Reading the interface between a nanobody and a four-helix bundle

The target, a four-helix bundle protein from Candidatus Levybacteria (possibly one domain of it): MFRFRKFPVFQDSKRLHKEVIILTGNFPNKYYYLADQVRRSSLSVVLNIAEGSSKQSDKDFNRFIATALGSVDETITCIEIAKDLKLITEAKFSNFEKEYESVSKQLGGLSKYLKNRL

The starting nanobody: QVQLVESGGGLVQTGDSLRLSCAASGRTSDILMMGWFRQAPGKERELVAAIYPPVGAPYYADFAKGRFTISRDNAKNMLYLRMSSLKPEDTAVYYCAAFFLVYRGGKRAEDEYWGQGTQVTVSS

Backbone model:
Amino acid sequence: MFRFRKFPVFQDSKRLHKEVIILTGNFPNKYYYLADQVRRSSLSVVLNIAEGSSKQSDKDFNRFIATALGSVDETITCIEIAKDLKLITEAKFSNFEKEYESVSKQLGGLSKYLKNRL
Amino acid sequence: QVQLVESGGGLVQTGDSLRLSCAASGRTSDILMMGWFRQAPGKERELVAAIYPPVGAPYYADFAKGRFTISRDNAKNMLYLRMSSLKPEDTAVYYCAAFFLVYRGGKRAEDEYWGQGTQVTVSS
Repeated sequence: MFRFRKFPVFQDSKRLHKEVIILTGNFPNKYYYLADQVRRSSLSVVLNIAEGSSKQSDKDFNRFIATALGSVDETITCIEIAKDLKLITEAKFSNFEKEYESVSKQLGGLSKYLKNRL
Repeated sequence: QVQLVESGGGLVQTGDSLRLSCAASGRTSDILMMGWFRQAPGKERELVAAIYPPVGAPYYADFAKGRFTISRDNAKNMLYLRMSSLKPEDTAVYYCAAFFLVYRGGKRAEDEYWGQGTQVTVSS
């Protein structure tokens, strides 16, 4: 019932969401809107993978994977804005970018797999 | 039903390179993800590297990054792991695995397949 939950992409997306919580924990009050946005988008990656995996068809699963990919892009963009605002270091941004790129590539592979079976 | 046969293991010295091969046969067109796993004595089996066949995108465990390269030859149904700069802690049985997407109601025995493993021993 939960077999897809063991896949690296799901576990990595969960771990990265926790890391986003830590990353944004000390943002000044005037930037809490950005912390909130990136926390929500990073969680959306996890939740869309989970909800998609519960579907009974490749088409439905892929719709949720497409949404998860959009949430990855939103998350990276929020972290880049945090870097531009000097809320985080270039090194921290680069690490998150690399990690989320891996998630994006894995979700892209899953999406192509699902499309090829339609 | 997929069958996986690993080869290329052996005894090598610290710093050596080794290439593992995995021949896949049977119903290989529906594989979601393939990977190499390893198990040292008394330890749990751990992921080394994985690849998604449709796009060829690799994933590596932290200890493998920079030293190991996973690749696949789709025409030959072969999965490879090139290991370089080998260390004694890389000593393990290495397994090839293939994973399928199985929805609710599917049988668990049909969502992952494993080879019998190939021993890699790295001496000091």

Residues are numbered sequentially along each chain, not by an antibody scheme. Every structure and outcome here is a computer prediction rather than a laboratory measurement.

The site joins the target's N-terminal stretch (Phe7, Pro8), the region from Gln56 to Phe61, and the C-terminal helix (Gln106, Gly109, Lys112, Tyr113). The nanobody's CDR1 lies against Phe7, Pro8 and Tyr113, CDR2 mainly follows the C-terminal helix, and CDR3 reaches from Phe7 and Tyr113 across to Gln56. Each variant makes one swap in the current lead, the best design so far, and is compared with it.

1. Q: What happens with P54A, in the binder's CDR2?
A: Predicted binding is stronger. Ala54 rests against the target's Lys112 and Tyr113 just as proline does, and the binder's Tyr59 gains a contact with target Gln106. A methyl group seems to be enough here, and removing the rigid ring may let the loop settle more comfortably on the helix. This variant becomes the current lead.

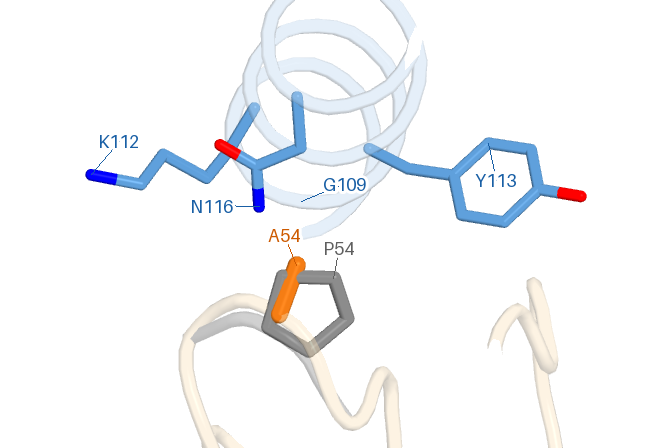
P54A beside target Gly109, Lys112, Tyr113 and Asn116, with the old side chain in gray, the new one in orange and the target's residues in blue. Throughout, dashed lines are the polar contacts of just the one model drawn; some don't hold up in repeat predictions, and the text doesn't count them.

2. Q: How does V102Y, in CDR3, compare with the current lead?
A: Predicted affinity is essentially unchanged. Neither valine nor tyrosine keeps a steady contact with the target, so the added ring has nothing to work on. A new hydrogen bond from the backbone of binder Gly106 to target Gln56 brings no clear benefit. Val102 stays.

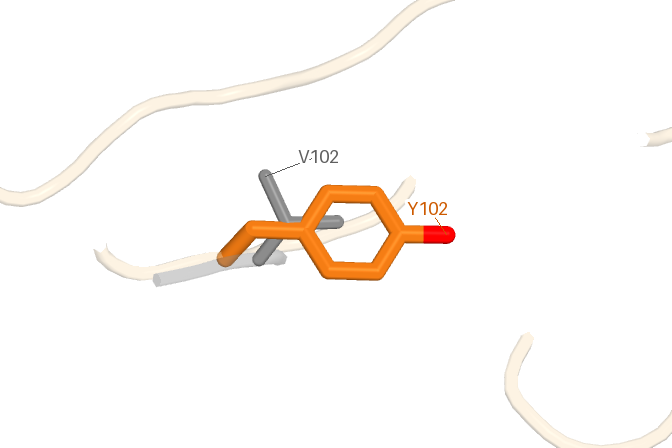
V102Y, with no target residue near enough to be drawn.

3. Q: What does L101E do, one position earlier in CDR3?
A: It is expected to reduce affinity sharply. Leu101 packs against the target's Phe61 and Tyr113, while its backbone hydrogen-bonds to Tyr113 and Arg117. Glutamate keeps those bonds and the Tyr113 contact and adds a salt bridge to target Arg3, but it loses Phe61. The binder's Arg108 also ends up near the like-charged target Arg117. The salt bridge probably cannot repay the cost of putting a carboxylate among aromatic rings, and Leu101 is kept.

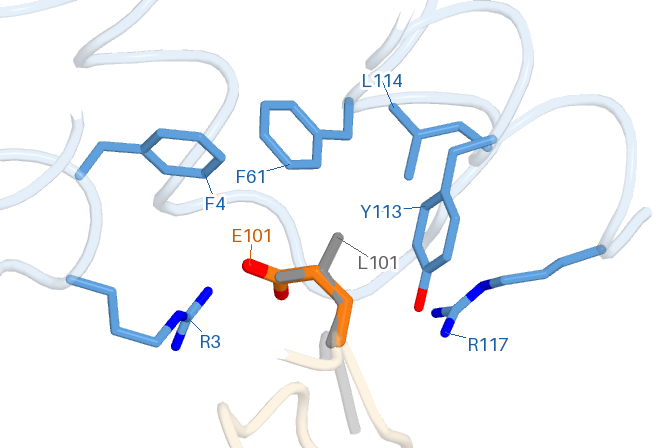
L101E among target Arg3, Phe4, Phe61, Tyr113, Leu114 and Arg117.

4. Q: How does the CDR1 swap L32Q fare?
A: It scores far below the current lead in the prediction. Leu32 sits against a hydrophobic cluster formed by the target's Phe7, Leu110 and Tyr113. With glutamine, the complex has no reliable modelled arrangement, so there are no new contacts to read. A polar amide is plausibly a poor partner for this oily patch. The swap is dropped.

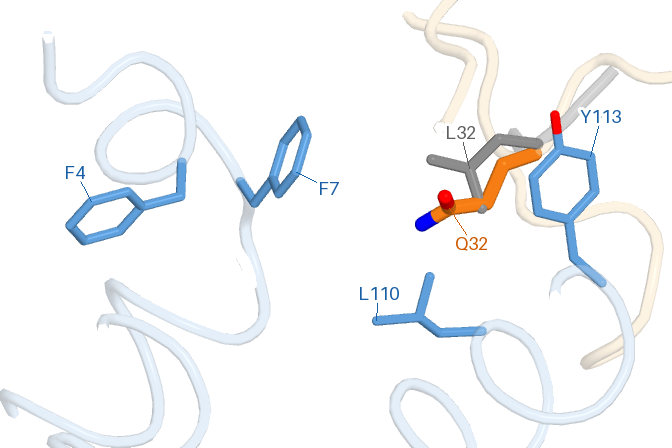
L32Q with target Phe4, Phe7, Leu110 and Tyr113.

5. Q: What follows from I31L, which exchanges one isomer for another in CDR1?
A: The result is a large predicted loss. Both side chains only graze the target's Tyr113, so their own contacts do not explain it. Elsewhere, binder Leu32 loses target Leu110, and binder Tyr52 loses target Gly109. Isoleucine's shape may help hold the loop so that other residues meet the target properly. Ile31 remains.

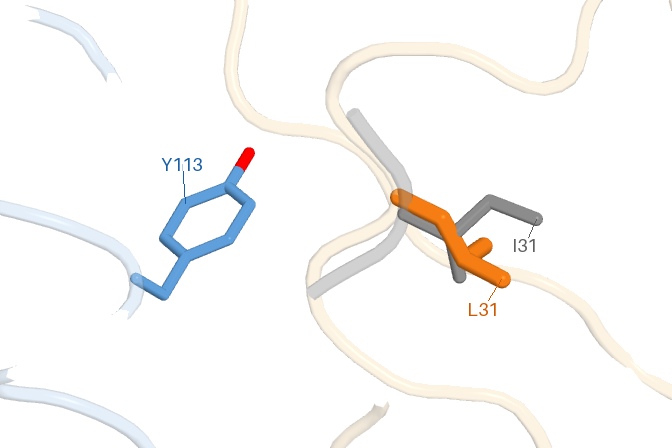
I31L next to target Tyr113.

6. Q: What is the effect of L101W in CDR3?
A: The modelled interaction gets much weaker. Tryptophan keeps leucine's backbone bonds and its packing on target Phe61 and Tyr113, and it also reaches Phe4, Leu110 and Leu114. The backbone of binder Ala54 gains a hydrogen bond to target Lys112 as well. These contacts alone would suggest an improvement, but the bulky ring may crowd the site. Together with L101E, this points to a need for a nonpolar side chain of moderate size, and leucine stays.

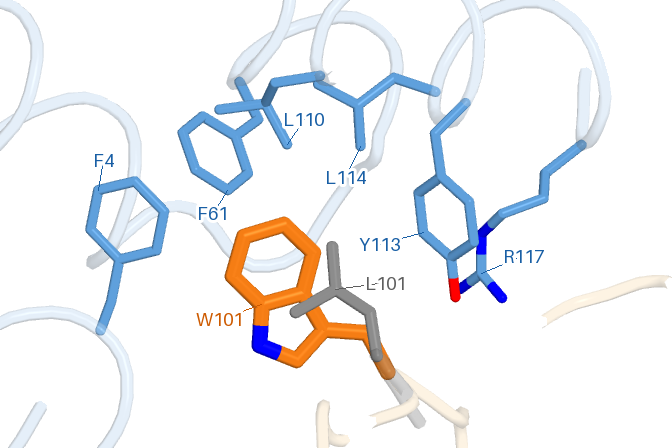
L101W among target Phe4, Phe61, Leu110, Tyr113, Leu114 and Arg117.

7. Q: Where does Y52M, in CDR2, leave the design?
A: Predicted binding is weaker. Tyr52 hydrogen-bonds to the target's Gln106 and packs on Gln106 and Gly109. Methionine touches Gly109 and Leu110 but gives up Gln106 altogether. Three other binder residues lose contacts too: Leu32 with target Leu110, Val55 with target Lys112, and Arg108 with the backbone of target Lys55. Tyrosine probably suits this spot because a flat ring can lie close over a glycine while its hydroxyl offers a hydrogen bond. It is retained.

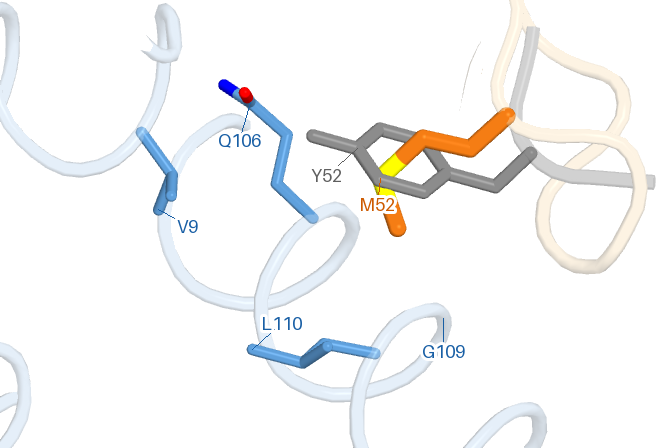
Y52M with target Val9, Gln106, Gly109 and Leu110.

8. Q: What about L32W in CDR1?
A: This swap is expected to reduce affinity greatly. Leucine's packing on target Phe7, Leu110 and Tyr113 gives way to a complex that cannot be modelled with confidence. Tryptophan is largely hydrophobic, so that property alone appears insufficient, and the double ring may simply not fit. The current lead stands.

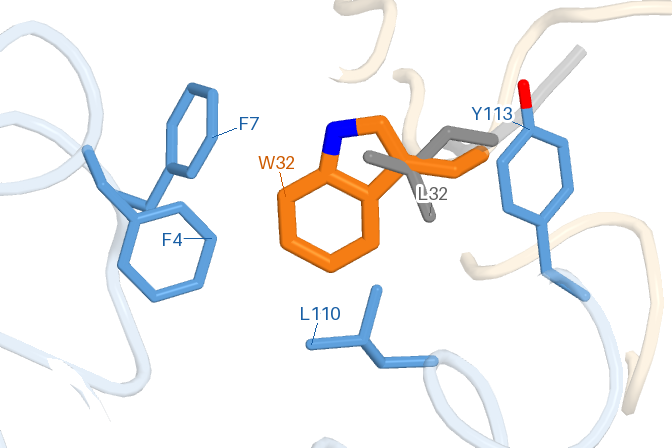
L32W with target Phe4, Phe7, Leu110 and Tyr113.

9. Q: And L32Y, with a single aromatic ring at the same position?
A: It brings a large predicted loss. Tyrosine touches the same three target residues as leucine, but the nanobody shifts on the target. Binder Tyr52 leaves target Gly109, and binder Tyr103 and Arg108 lose their hydrogen bonds to the backbones of target Asp58 and Lys55, respectively. New links, including a salt bridge from binder Glu112 to target Lys6, do not make up the difference. The ring seems to be accommodated only by displacing the rest of the interface, so Leu32 is kept.

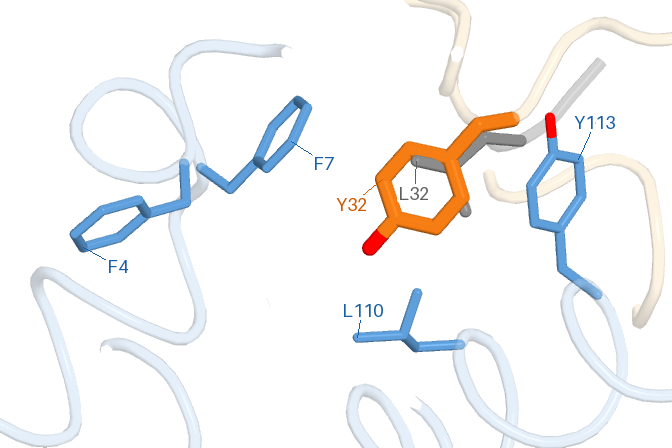
L32Y with target Phe4, Phe7, Leu110 and Tyr113.

10. Q: How does Y52L in CDR2 turn out?
A: Predicted binding is far weaker. Where tyrosine engages target Gln106 and Gly109, leucine makes no lasting contact, and the binder moves. Its Leu32, Leu47 and Val55 lose the target's Leu110, Pro8 and Lys112, respectively, although its Tyr103 picks up target Lys55. Both replacements for Tyr52 lose Gln106, and the shorter leucine may fare worse than methionine because it also fails to reach the helix. Tyr52 stays.

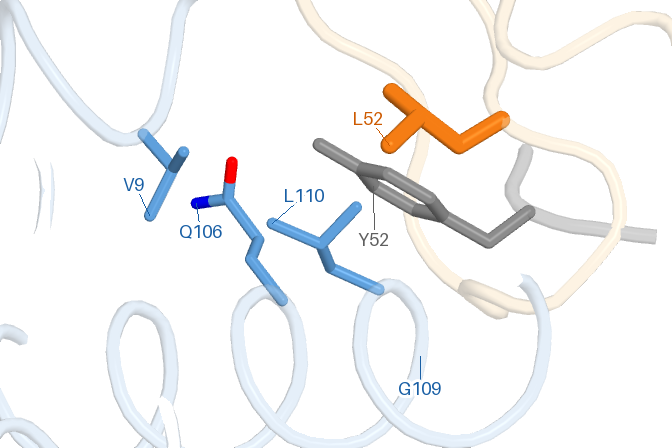
Y52L with target Val9, Gln106, Gly109 and Leu110.

11. Q: What does D30M do in CDR1?
A: The modelled interaction is about as strong as before. Asp30 packs against the target's Arg117 and forms a salt bridge with it. Methionine trades the salt bridge for broader packing on target Tyr113, Asn116 and Arg117, and the backbone hydrogen bond to Tyr113 survives. Meanwhile, binder Tyr103 loses packing and a hydrogen bond with target Asp58. Gains and losses appear to cancel, and Asp30 is carried on.

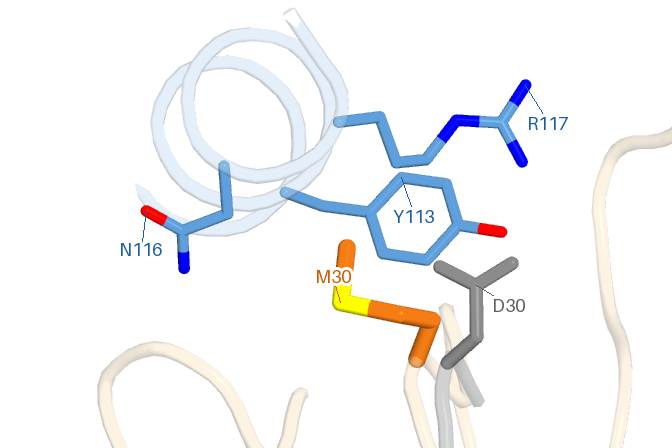
D30M beside target Tyr113, Asn116 and Arg117.

12. Q: How does I31R in CDR1 compare?
A: It scores far below the current lead for predicted binding. Isoleucine only brushes target Tyr113, yet with arginine no dependable placement of the binder emerges. The nearby positive charge of target Arg117 could contribute, but the uncharged leucine also does badly, so a role for Ile31 in shaping the loop fits both results better. The swap is discarded.

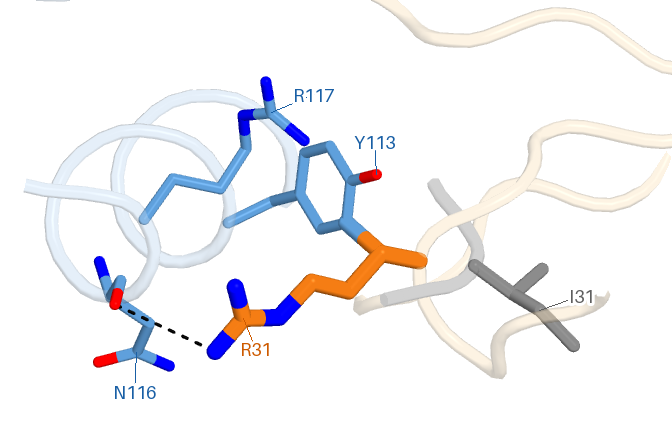
I31R near target Tyr113, Asn116 and Arg117.

13. Q: What comes of P58T in CDR2?
A: It is expected to enhance affinity. Neither proline nor threonine steadily touches the target, and the one new contact is a hydrogen bond from binder Arg108, in CDR3, to the backbone of target Gly52. The effect is presumably indirect, perhaps through a freer CDR2 backbone, but the contacts do not settle the cause. The current lead now carries P54A and P58T.

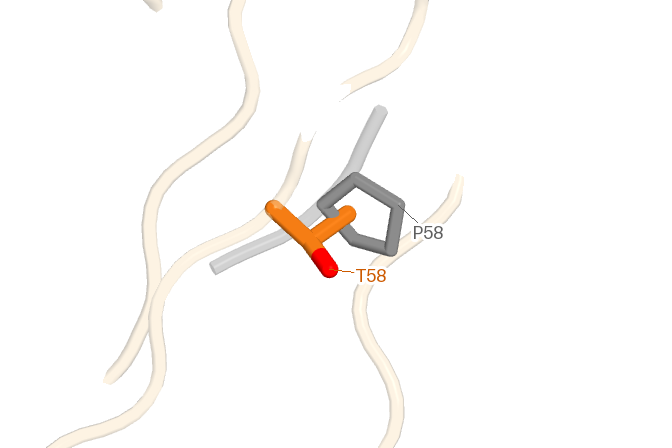
P58T, with no target residue within drawing range.

14. Q: What is the outcome of L32R in CDR1?
A: Predicted binding is much weaker. Leucine's contacts with target Phe7, Leu110 and Tyr113 are replaced by a complex too uncertain to interpret. Arginine is both long and charged, and the results at this position suggest that the cluster tolerates neither extra bulk nor polarity. Leu32 is retained.

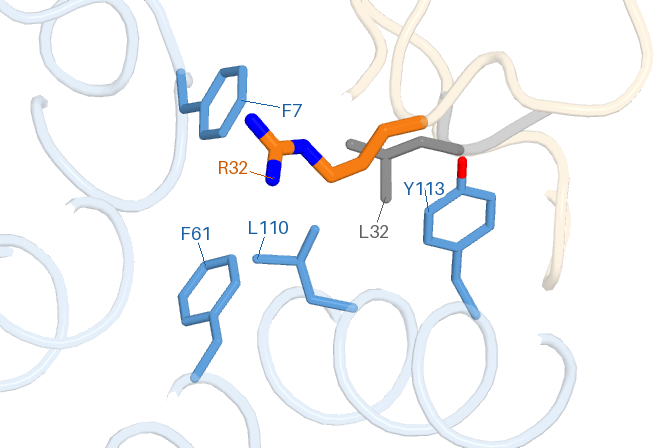
L32R with target Phe7, Phe61, Leu110 and Tyr113.

15. Q: What happens with V55N in CDR2?
A: The result is a predicted gain. Valine packs on the target's Gly109 and Lys112. Asparagine gives up Lys112, keeps Gly109 and hydrogen-bonds to the backbone of Lys105, which valine's side chain cannot do. The backbone of binder Ala54 now bonds to target Lys112, and binder Glu112 packs on target Arg3, while binder Tyr103 and Arg108 lose bonds to the backbones of target Gln56 and Gly52. A small amide likely suits the exposed helix backbone here. This variant becomes the current lead.

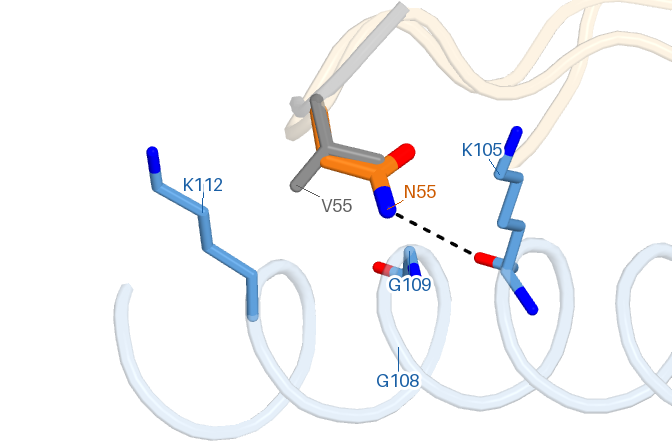
V55N beside target Lys105, Gly108, Gly109 and Lys112.

The best design overall combines P54A, P58T and V55N, all in CDR2. It is predicted to bind far more strongly than the starting nanobody, and its interface is modelled with confidence.

Its sequence: QVQLVESGGGLVQTGDSLRLSCAASGRTSDILMMGWFRQAPGKERELVAAIYPANGATYYADFAKGRFTISRDNAKNMLYLRMSSLKPEDTAVYYCAAFFLVYRGGKRAEDEYWGQGTQVTVSS

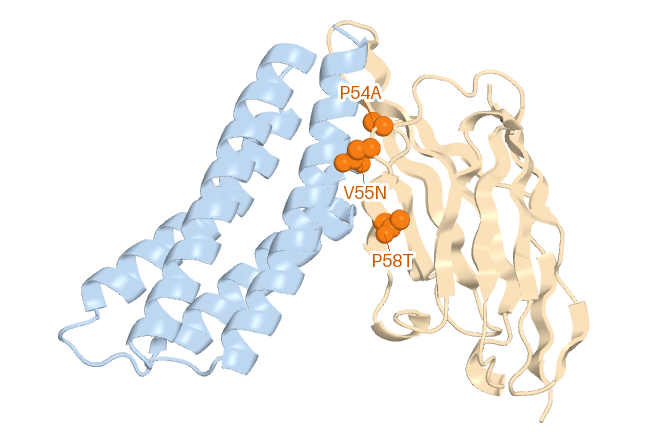
The whole final complex, with the target in pale blue, the binder in pale orange and the side chains that differ from the start as orange spheres.

What does this target want from a binder? The predictions favor a hydrophobic core of moderate-sized side chains around the target's Tyr113, with binder Leu32 against Phe7 and Leu110, and binder Leu101 against Phe61. They also favor Ile31, despite its slight contact, and Tyr52, which pairs packing with a hydrogen bond to target Gln106.

In CDR2, the predictions prefer a small alanine at binder position 54, a hydrogen-bonding asparagine at 55 and threonine over proline at 58. Binder positions 30 and 102 tolerate the one alternative tried at each. In CDR3, Tyr103 and Arg108 meet the target's Ser53 to Asp58 stretch and Glu112 pairs with target Arg3, though none of these is tested by a swap.

The predictions argue against large rings or charges at binder positions 32 and 101, a polar amide at 32, and aliphatic replacements for Tyr52. Extra contacts or a new salt bridge are no guarantee of stronger predicted binding when the side chain fits its surroundings poorly.